Engineer: The target is a ParB-like nuclease family protein from Bacteroidota. Its site combines a largely hydrophobic helical surface with neighbouring loops.

Target sequence: MNNIPTVPIEKVSLEENYYEDTDGYVYSATKLIEHSKQYPIFDMPLSGIDLRRSTWEINDLDDFIHHAKRCTDTDLKHPIILDRYGTIADGCHRVVKAIVLGKRTIKAIRLETMPPYDRIEKNSQKNE

Starting minibinder, 75 residues: MKRFDKVLEFVRELTNDEELLELVEKIREALEDGDYDKFMKYRKEFQEKFPYYEFIAFILTYALGRAIAEREEEQ

This is the structural model for those sequences.
């Protein structure tokens, strides 16, 4: 019997549903996307994005393949979201794709304010 | 390999850490050899030693995988 309920791909595409900023504040990806709609889209130079950060936990080859496939399949027409510090809050897979394709810019939205955070993590020193 | 070399050049502008660059080279060699056990071993070591470069390591290894796939399709 192969009638297995499908897991919605769209839920997986929002990966973990959270962004933790450099101060340890954690935000829902859904809130960030909705909040971002009030700001204009612009062409962000990829050289201006700080790539020195942690990202998805990759504990085995399946995790790596999952994220590699996401980078291959993602659509660059959708803007990434940069938080108030200029850090990638949403769209890491799109940034990877754009860099590897040799793009000079990426469509982006830069937040000037953050929406209300959902929680704060105990260990808030995550940036450099 | 042209895209991988450009991404690696970008990373070299960010760091001179010889241990980091040696781990990147070990990851490259493992992937070229198709030795996925070594690939995951060295990626895990990188993730533990250089957590702030984890995203960069992913970019490099993804770029390398794309370059290898493109080379094999041309052959």
């Amino acid at each position: 019997m192969n009638n297995i309920p499908t897991v919605p791909i769209e839920k997986v595409s929002l990966e973990e549903n959270y962004y933790e900023d450099t101060d340890g504040y954690v935000y829902s990806a859904t809130k960030l996307i909705e909040h971002s709609k009030q700001y204009p889209i612009f062409d962000m130079p990829l050289s201006g994005i700080d790539l020195r950060r942690s990202t998805w936990e990759i504990n085995d080859l399946d995790d790596f393949i999952h994220h590699a496939k996401r980078c291959t399949d993602t659509d660059l027409k959708h803007p990434i979201i940069l938080d108030r510090y200029g850090t990638i809050a949403d769209g890491c897979h799109r940034v990877v794709k754009a860099i590897v394709l040799g793009k000079r810019t990426i469509k982006a939205i830069r937040l000037e304010t953050m929406p209300p955070y959902d929680r704060i993590e105990k260990n808030s020193q995550k940036n450099e | 390999m042209k895209r991988f070399d450009k991404v690696l050049e970008f990373v070299r502008e960010l760091t001179n850490d010889e241990e980091l660059l040696e781990l990147v080279e070990k990851i490259r060699e493992a992937l070229e050899d198709g030795d996925y056990d070594k690939f995951m071993k060295y990626r895990k070591e990188f993730q533990e030693k250089f957590p702030y470069y984890e995203f960069i390591a992913f970019i490099l290894t993804y770029a390398l995988g794309r370059a290898i796939a493109e080379r094999e399709e041309e052959q």

How do they meet?

Analyst: Mainly through binder helix 4, with help from helices 1 and 3 and the loop before helix 4. All structures and outcomes here come from computed predictions, and no affinity is measured. Each trial mutates the incumbent, the best design so far, and is compared with it.

Engineer: The first trial is F10→Y, in binder helix 1. What happens?

Analyst: It brings a predicted gain and becomes the incumbent. Both rings rest against target L51, so the contacts do not explain the difference. Tyrosine's hydroxyl may suit a partly exposed position while the ring preserves the packing.

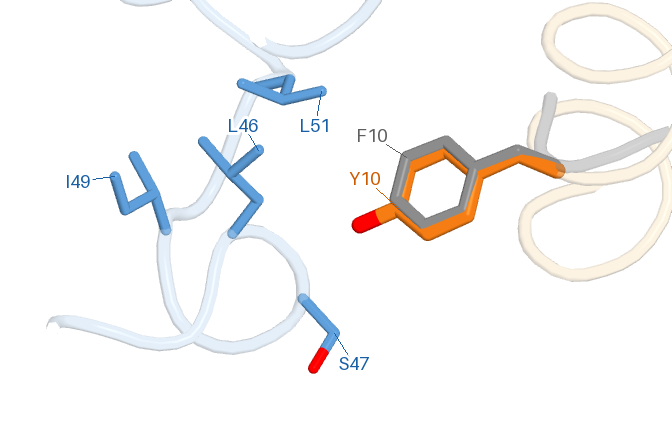
F10→Y near target I49 and L51, with the old side chain gray, the new one orange and target residues blue. Each close-up shows one of several predicted models, with close polar atoms joined by dashes; the text follows the consensus of the predictions, so the two can differ.

Engineer: What about F58→L, in helix 4?

Analyst: A large predicted loss. Binder F58 fits among target W56, I58, F64, H67, C71 and V96, whereas leucine reaches only W56, H67 and V96. Binder F55 also loses its backbone hydrogen bond to target R53, and binder I56 leaves target L51 and R52. The smaller side chain probably underfills the pocket and unsettles its neighbours.

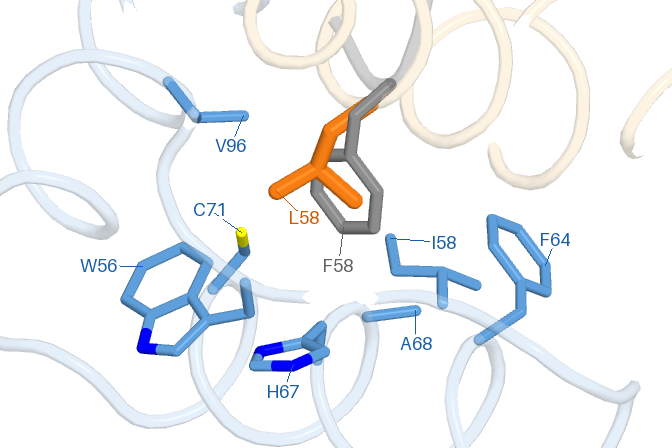
F58→L among target W56, I58, F64, H67, C71 and V96.

Engineer: And T61→L, a turn along that helix?

Analyst: It is far inferior by the score. Binder T61 lies against target F64, but the leucine variant cannot be placed reliably on the target. There may be too little room for a longer side chain.

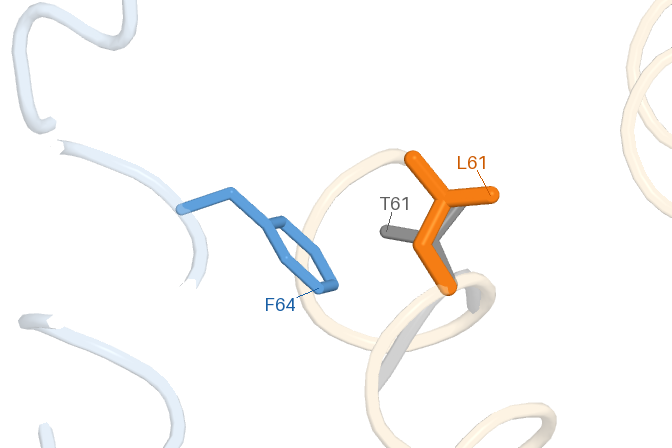
T61→L beside target F64.

Engineer: How does K6→N in helix 1 fare?

Analyst: It is predicted to diminish binding sharply. The lysine has no lasting contact, while asparagine hydrogen-bonds to the backbone of target V100 and touches G102. Other contacts appear too, but binder F39 loses target L61 and F64, and binder M40 loses target D60. The additions seem not to compensate for weaker packing along helix 3.

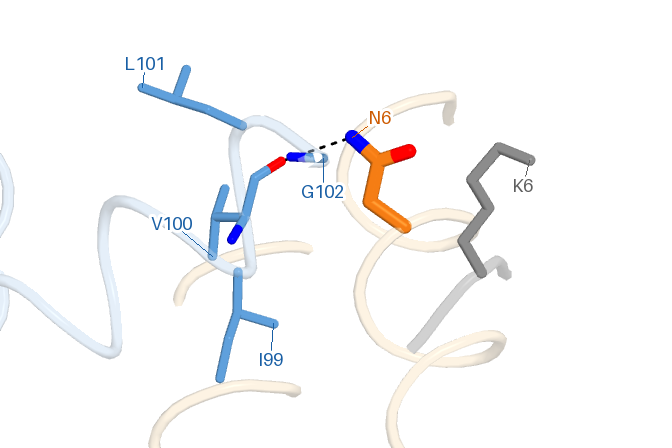
K6→N near target V100 and G102.

Engineer: What does R28→Y do in helix 2?

Analyst: The result is a predicted loss. Neither residue holds a contact with the target, so the interface offers no explanation. Arginine may better support the binder's own helix or exposed surface.

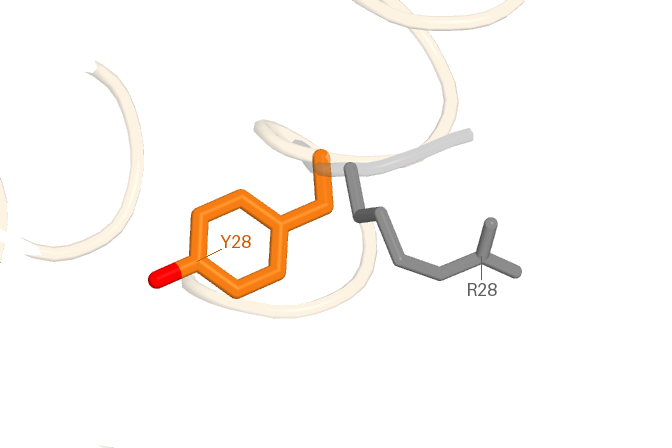
R28→Y, with no target residue close enough to draw.

Engineer: And E54→D, at the start of helix 4?

Analyst: This is predicted to boost binding, and it joins Y10 in the incumbent. Glutamate only grazes the target loop from R53 to W56 in the previous incumbent. Aspartate settles against target S54 and T55 and hydrogen-bonds to the T55 backbone. With the charge unchanged, a shorter, less flexible side chain may fit this loop better.

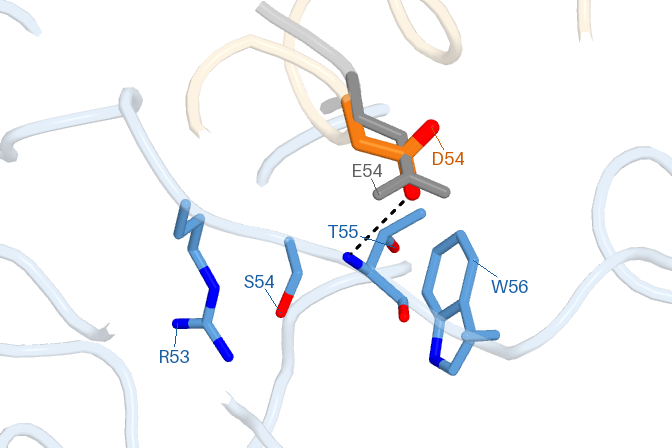
E54→D beside target R53, S54, T55 and W56.

Engineer: What comes of G65→F, farther along helix 4?

Analyst: The score is essentially unchanged, so the incumbent keeps glycine. Phenylalanine reaches target F64 and I65, where glycine has no stable contact, but binder I56 loses target R52. These changes may offset each other.

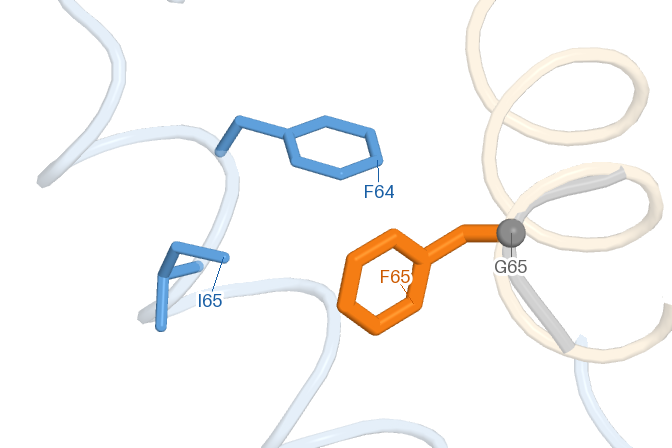
G65→F beside target F64 and I65.

Engineer: How about F39→L, in helix 3?

Analyst: That is inferior by the score. Binder F39 covers target L61 and F64, and leucine holds neither, although binder R66 picks up target V100. Leucine is still hydrophobic, but apparently lacks the reach this patch needs.

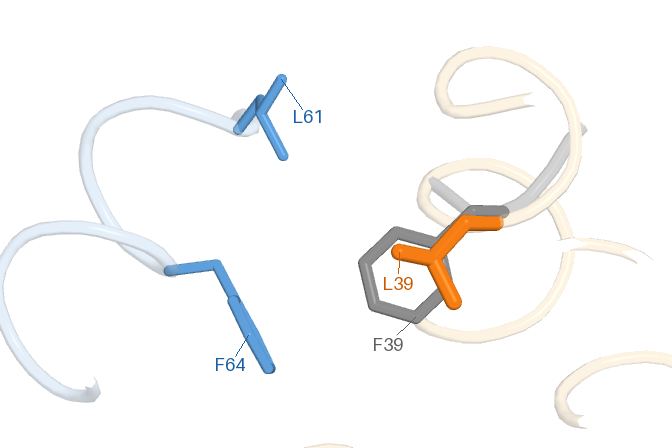
F39→L near target L61 and F64.

Engineer: Suppose G65→F is paired with A67→D, also in helix 4?

Analyst: Together they give a predicted gain, and both enter the incumbent. Binder F65 meets target F64, binder Y53 loses its packing against target R52, and position 67 has no steady partner before or after. Since G65→F alone is neutral, aspartate seems to make the difference, by itself or in combination. The contacts do not show why, though an exposed charge could benefit the binder's own surface.

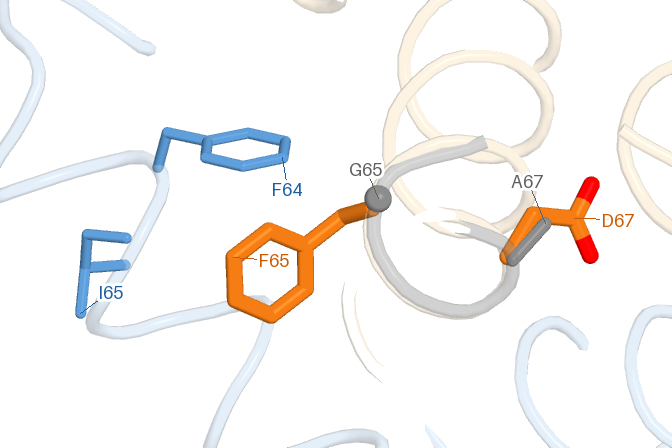
G65→F and A67→D, with target F64 and I65.

Engineer: What follows from Y53→I, in the loop before helix 4?

Analyst: A steep predicted loss. Tyrosine only brushes target R52 and R53, and isoleucine brushes R52, yet the binder shifts position. Hydrogen bonds from binder Y52 and K44 to the backbones of target R53 and N59, respectively, disappear, as does binder L14's contact with target R52. A beta-branched residue may distort the loop that aligns these contacts.

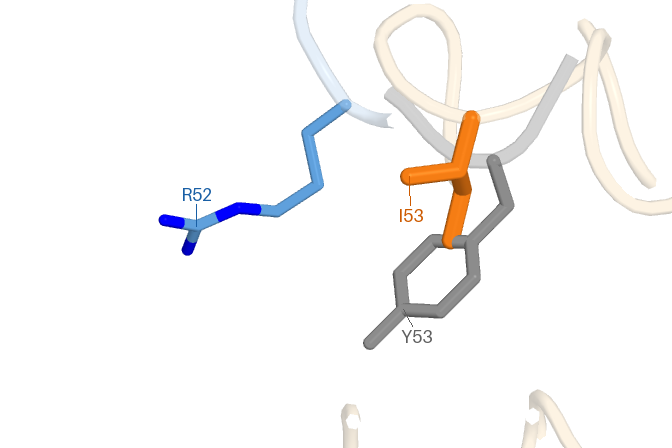
Y53→I beside target R52.

Engineer: And A63→I, in helix 4?

Analyst: It is predicted to diminish binding. Alanine sits against target V100, which the larger isoleucine hardly touches. Binder I59 also loses target V96, and new hydrogen bonds elsewhere do not rescue the design. Extra bulk probably nudges the helix out of a close fit.

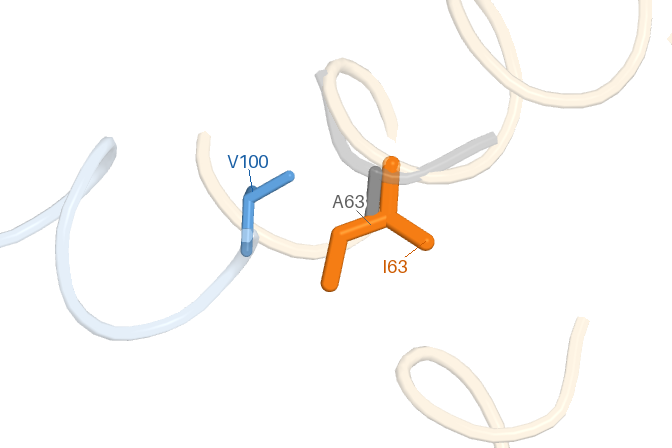
A63→I beside target V100.

Engineer: What about A63→E with F65→V, in the same helix?

Analyst: By the score, that pair is greatly inferior. Glutamate still touches target V100, but puts a charge against a nonpolar side chain, while valine scarcely reaches target F64. Among other changes, binder Y62 loses its hydrogen bond to the target T72 backbone. Either mutation or both could be responsible.

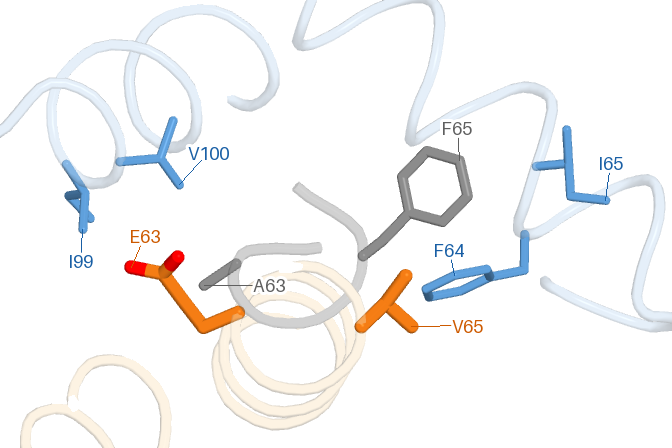
A63→E and F65→V near target F64, I65, I99 and V100.

Engineer: How does I59→T, within helix 4, compare?

Analyst: It comes out as a predicted loss. Threonine keeps isoleucine's contacts with target V96 and I99, while binder F55 gains target I88 and binder L14 loses target R52. The direct partners are the same, but a smaller side chain bearing a hydroxyl probably suits them less well.

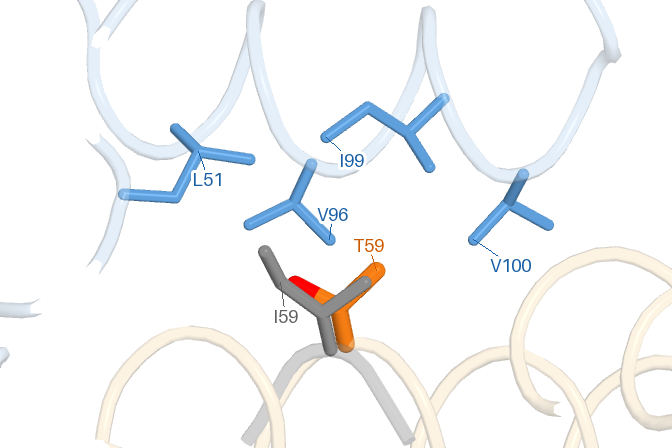
I59→T among target L51, V96, I99 and V100.

Engineer: And M40→S, in helix 3?

Analyst: It scores about level, and the incumbent retains methionine. Methionine spans target I58, D60 and L61, while serine touches only D60. Binder K44 loses its hydrogen bond to target N59, but binder R43 takes up target I58 and binder F65 reaches target A68. Other residues may thus make up for the missing bulk.

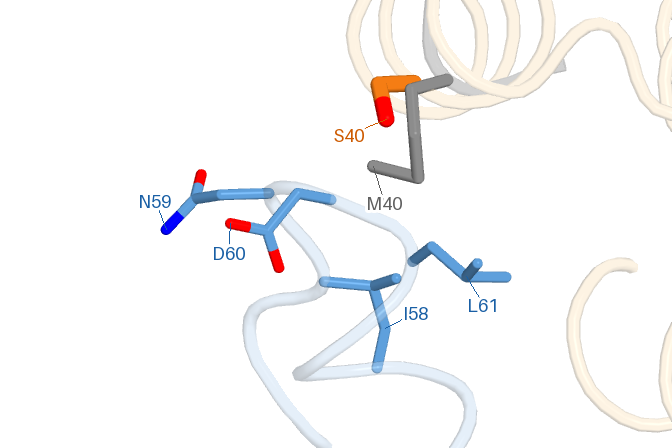
M40→S near target I58, N59, D60 and L61.

Engineer: Back in helix 4, what does I59→Y do?

Analyst: It produces a large predicted loss. Isoleucine nestles against target V96 and I99, whereas the tyrosine variant has no dependable bound arrangement. The ring may be too big. Taken with threonine, this suggests a position suited to a medium-sized nonpolar residue.

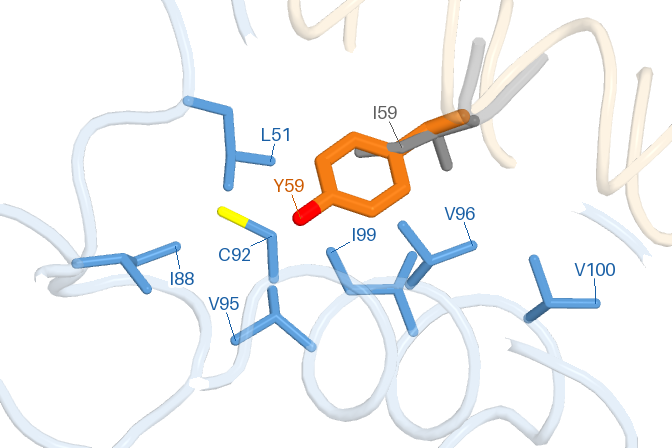
I59→Y laid onto the earlier design's pose, near target L51, V96 and I99.

Engineer: What happens with Y52→F in the loop and F55→V in helix 4?

Analyst: The pair is predicted to diminish binding greatly. Binder Y52 and F55 both lose their backbone hydrogen bonds to target R53. Valine stays by target S54, T55 and W56, but gives up the ring's contacts with L51, R53, C92 and V96. Backbone bonds can depend on side chains holding the chain in place, which may apply here, though the trial isolates neither mutation.

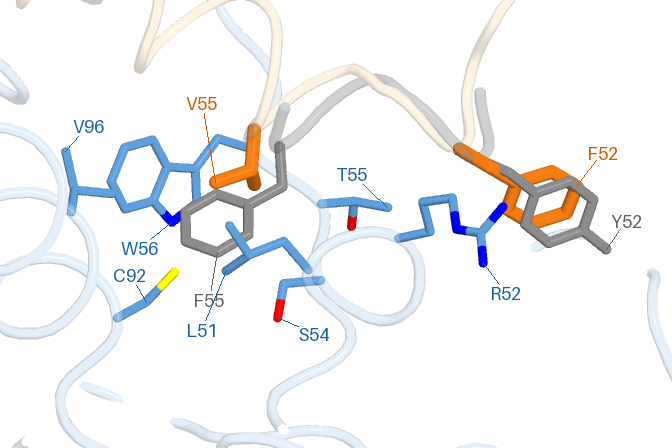
Y52→F and F55→V near target L51, R52, W56, C92 and V96.

Engineer: And F58→N, in helix 4?

Analyst: The predicted loss is severe, and no trustworthy placement emerges. A small polar amide replaces the ring that occupies the pocket around target W56, F64 and V96. As leucine also falls far short, the pocket seems to need size and shape as well as hydrophobicity.

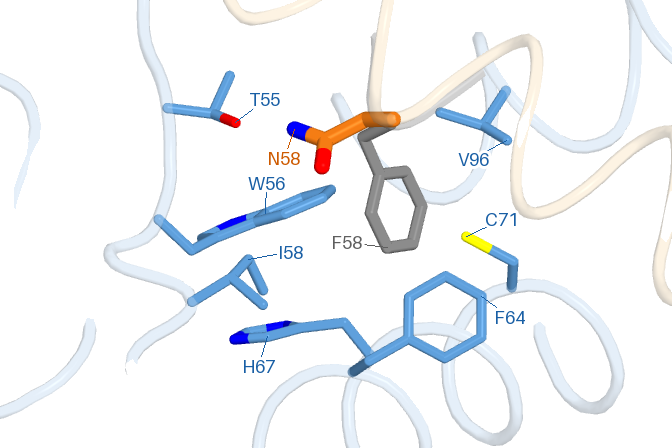
F58→N laid onto the earlier design's pose, among target W56, F64, H67 and V96.

Engineer: What about D54→K, at the start of that helix?

Analyst: It is inferior by the score. Lysine keeps aspartate's contact with target S54 and even adds a salt bridge to target E57. Exposed salt bridges often contribute little, and a positive charge may be unwelcome near target R52 and R53. Glutamate also trails aspartate, so length probably matters too.

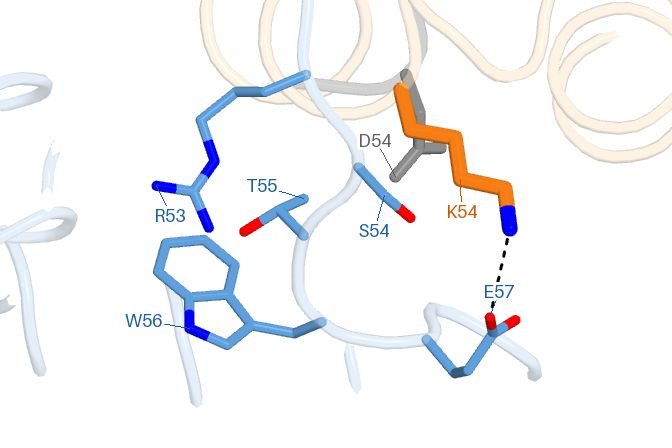
D54→K beside target R53, S54 and E57.

Engineer: Which design is best overall?

Analyst: The incumbent carrying F10→Y, E54→D, G65→F and A67→D. It is far superior to the start by the score, and its interface is predicted with confidence.

Final sequence: MKRFDKVLEYVRELTNDEELLELVEKIREALEDGDYDKFMKYRKEFQEKFPYYDFIAFILTYALFRDIAEREEEQ

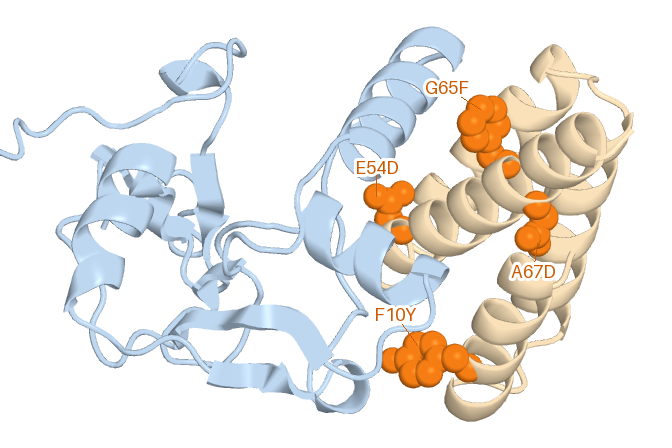
The final complex, with the target pale blue, the binder pale orange and side chains that differ from the start as orange spheres.

Engineer: So what does this target want from a binder?

Analyst: The predictions favor a closely fitted hydrophobic face on helix 4. Binder F58 fills the pocket around target W56 and F64, F55 links the target's loop and helical surface, and I59 covers target V96 and I99. Binder Y62, untested by mutation, adds packing and hydrogen bonds to target T72. Small residues are favored at binder positions 61 and 63, and phenylalanine at 39.

Around that core, they favor binder Y10, a short acidic residue at 54, F65 together with D67, and a loop that retains Y53 and its neighbours' backbone bonds to target R53. Binder position 40 tolerates serine. They disfavor shrinking the core aromatics, crowding positions 59, 61 or 63, putting polar groups into hydrophobic pockets, and trading established packing for new contacts at the edge.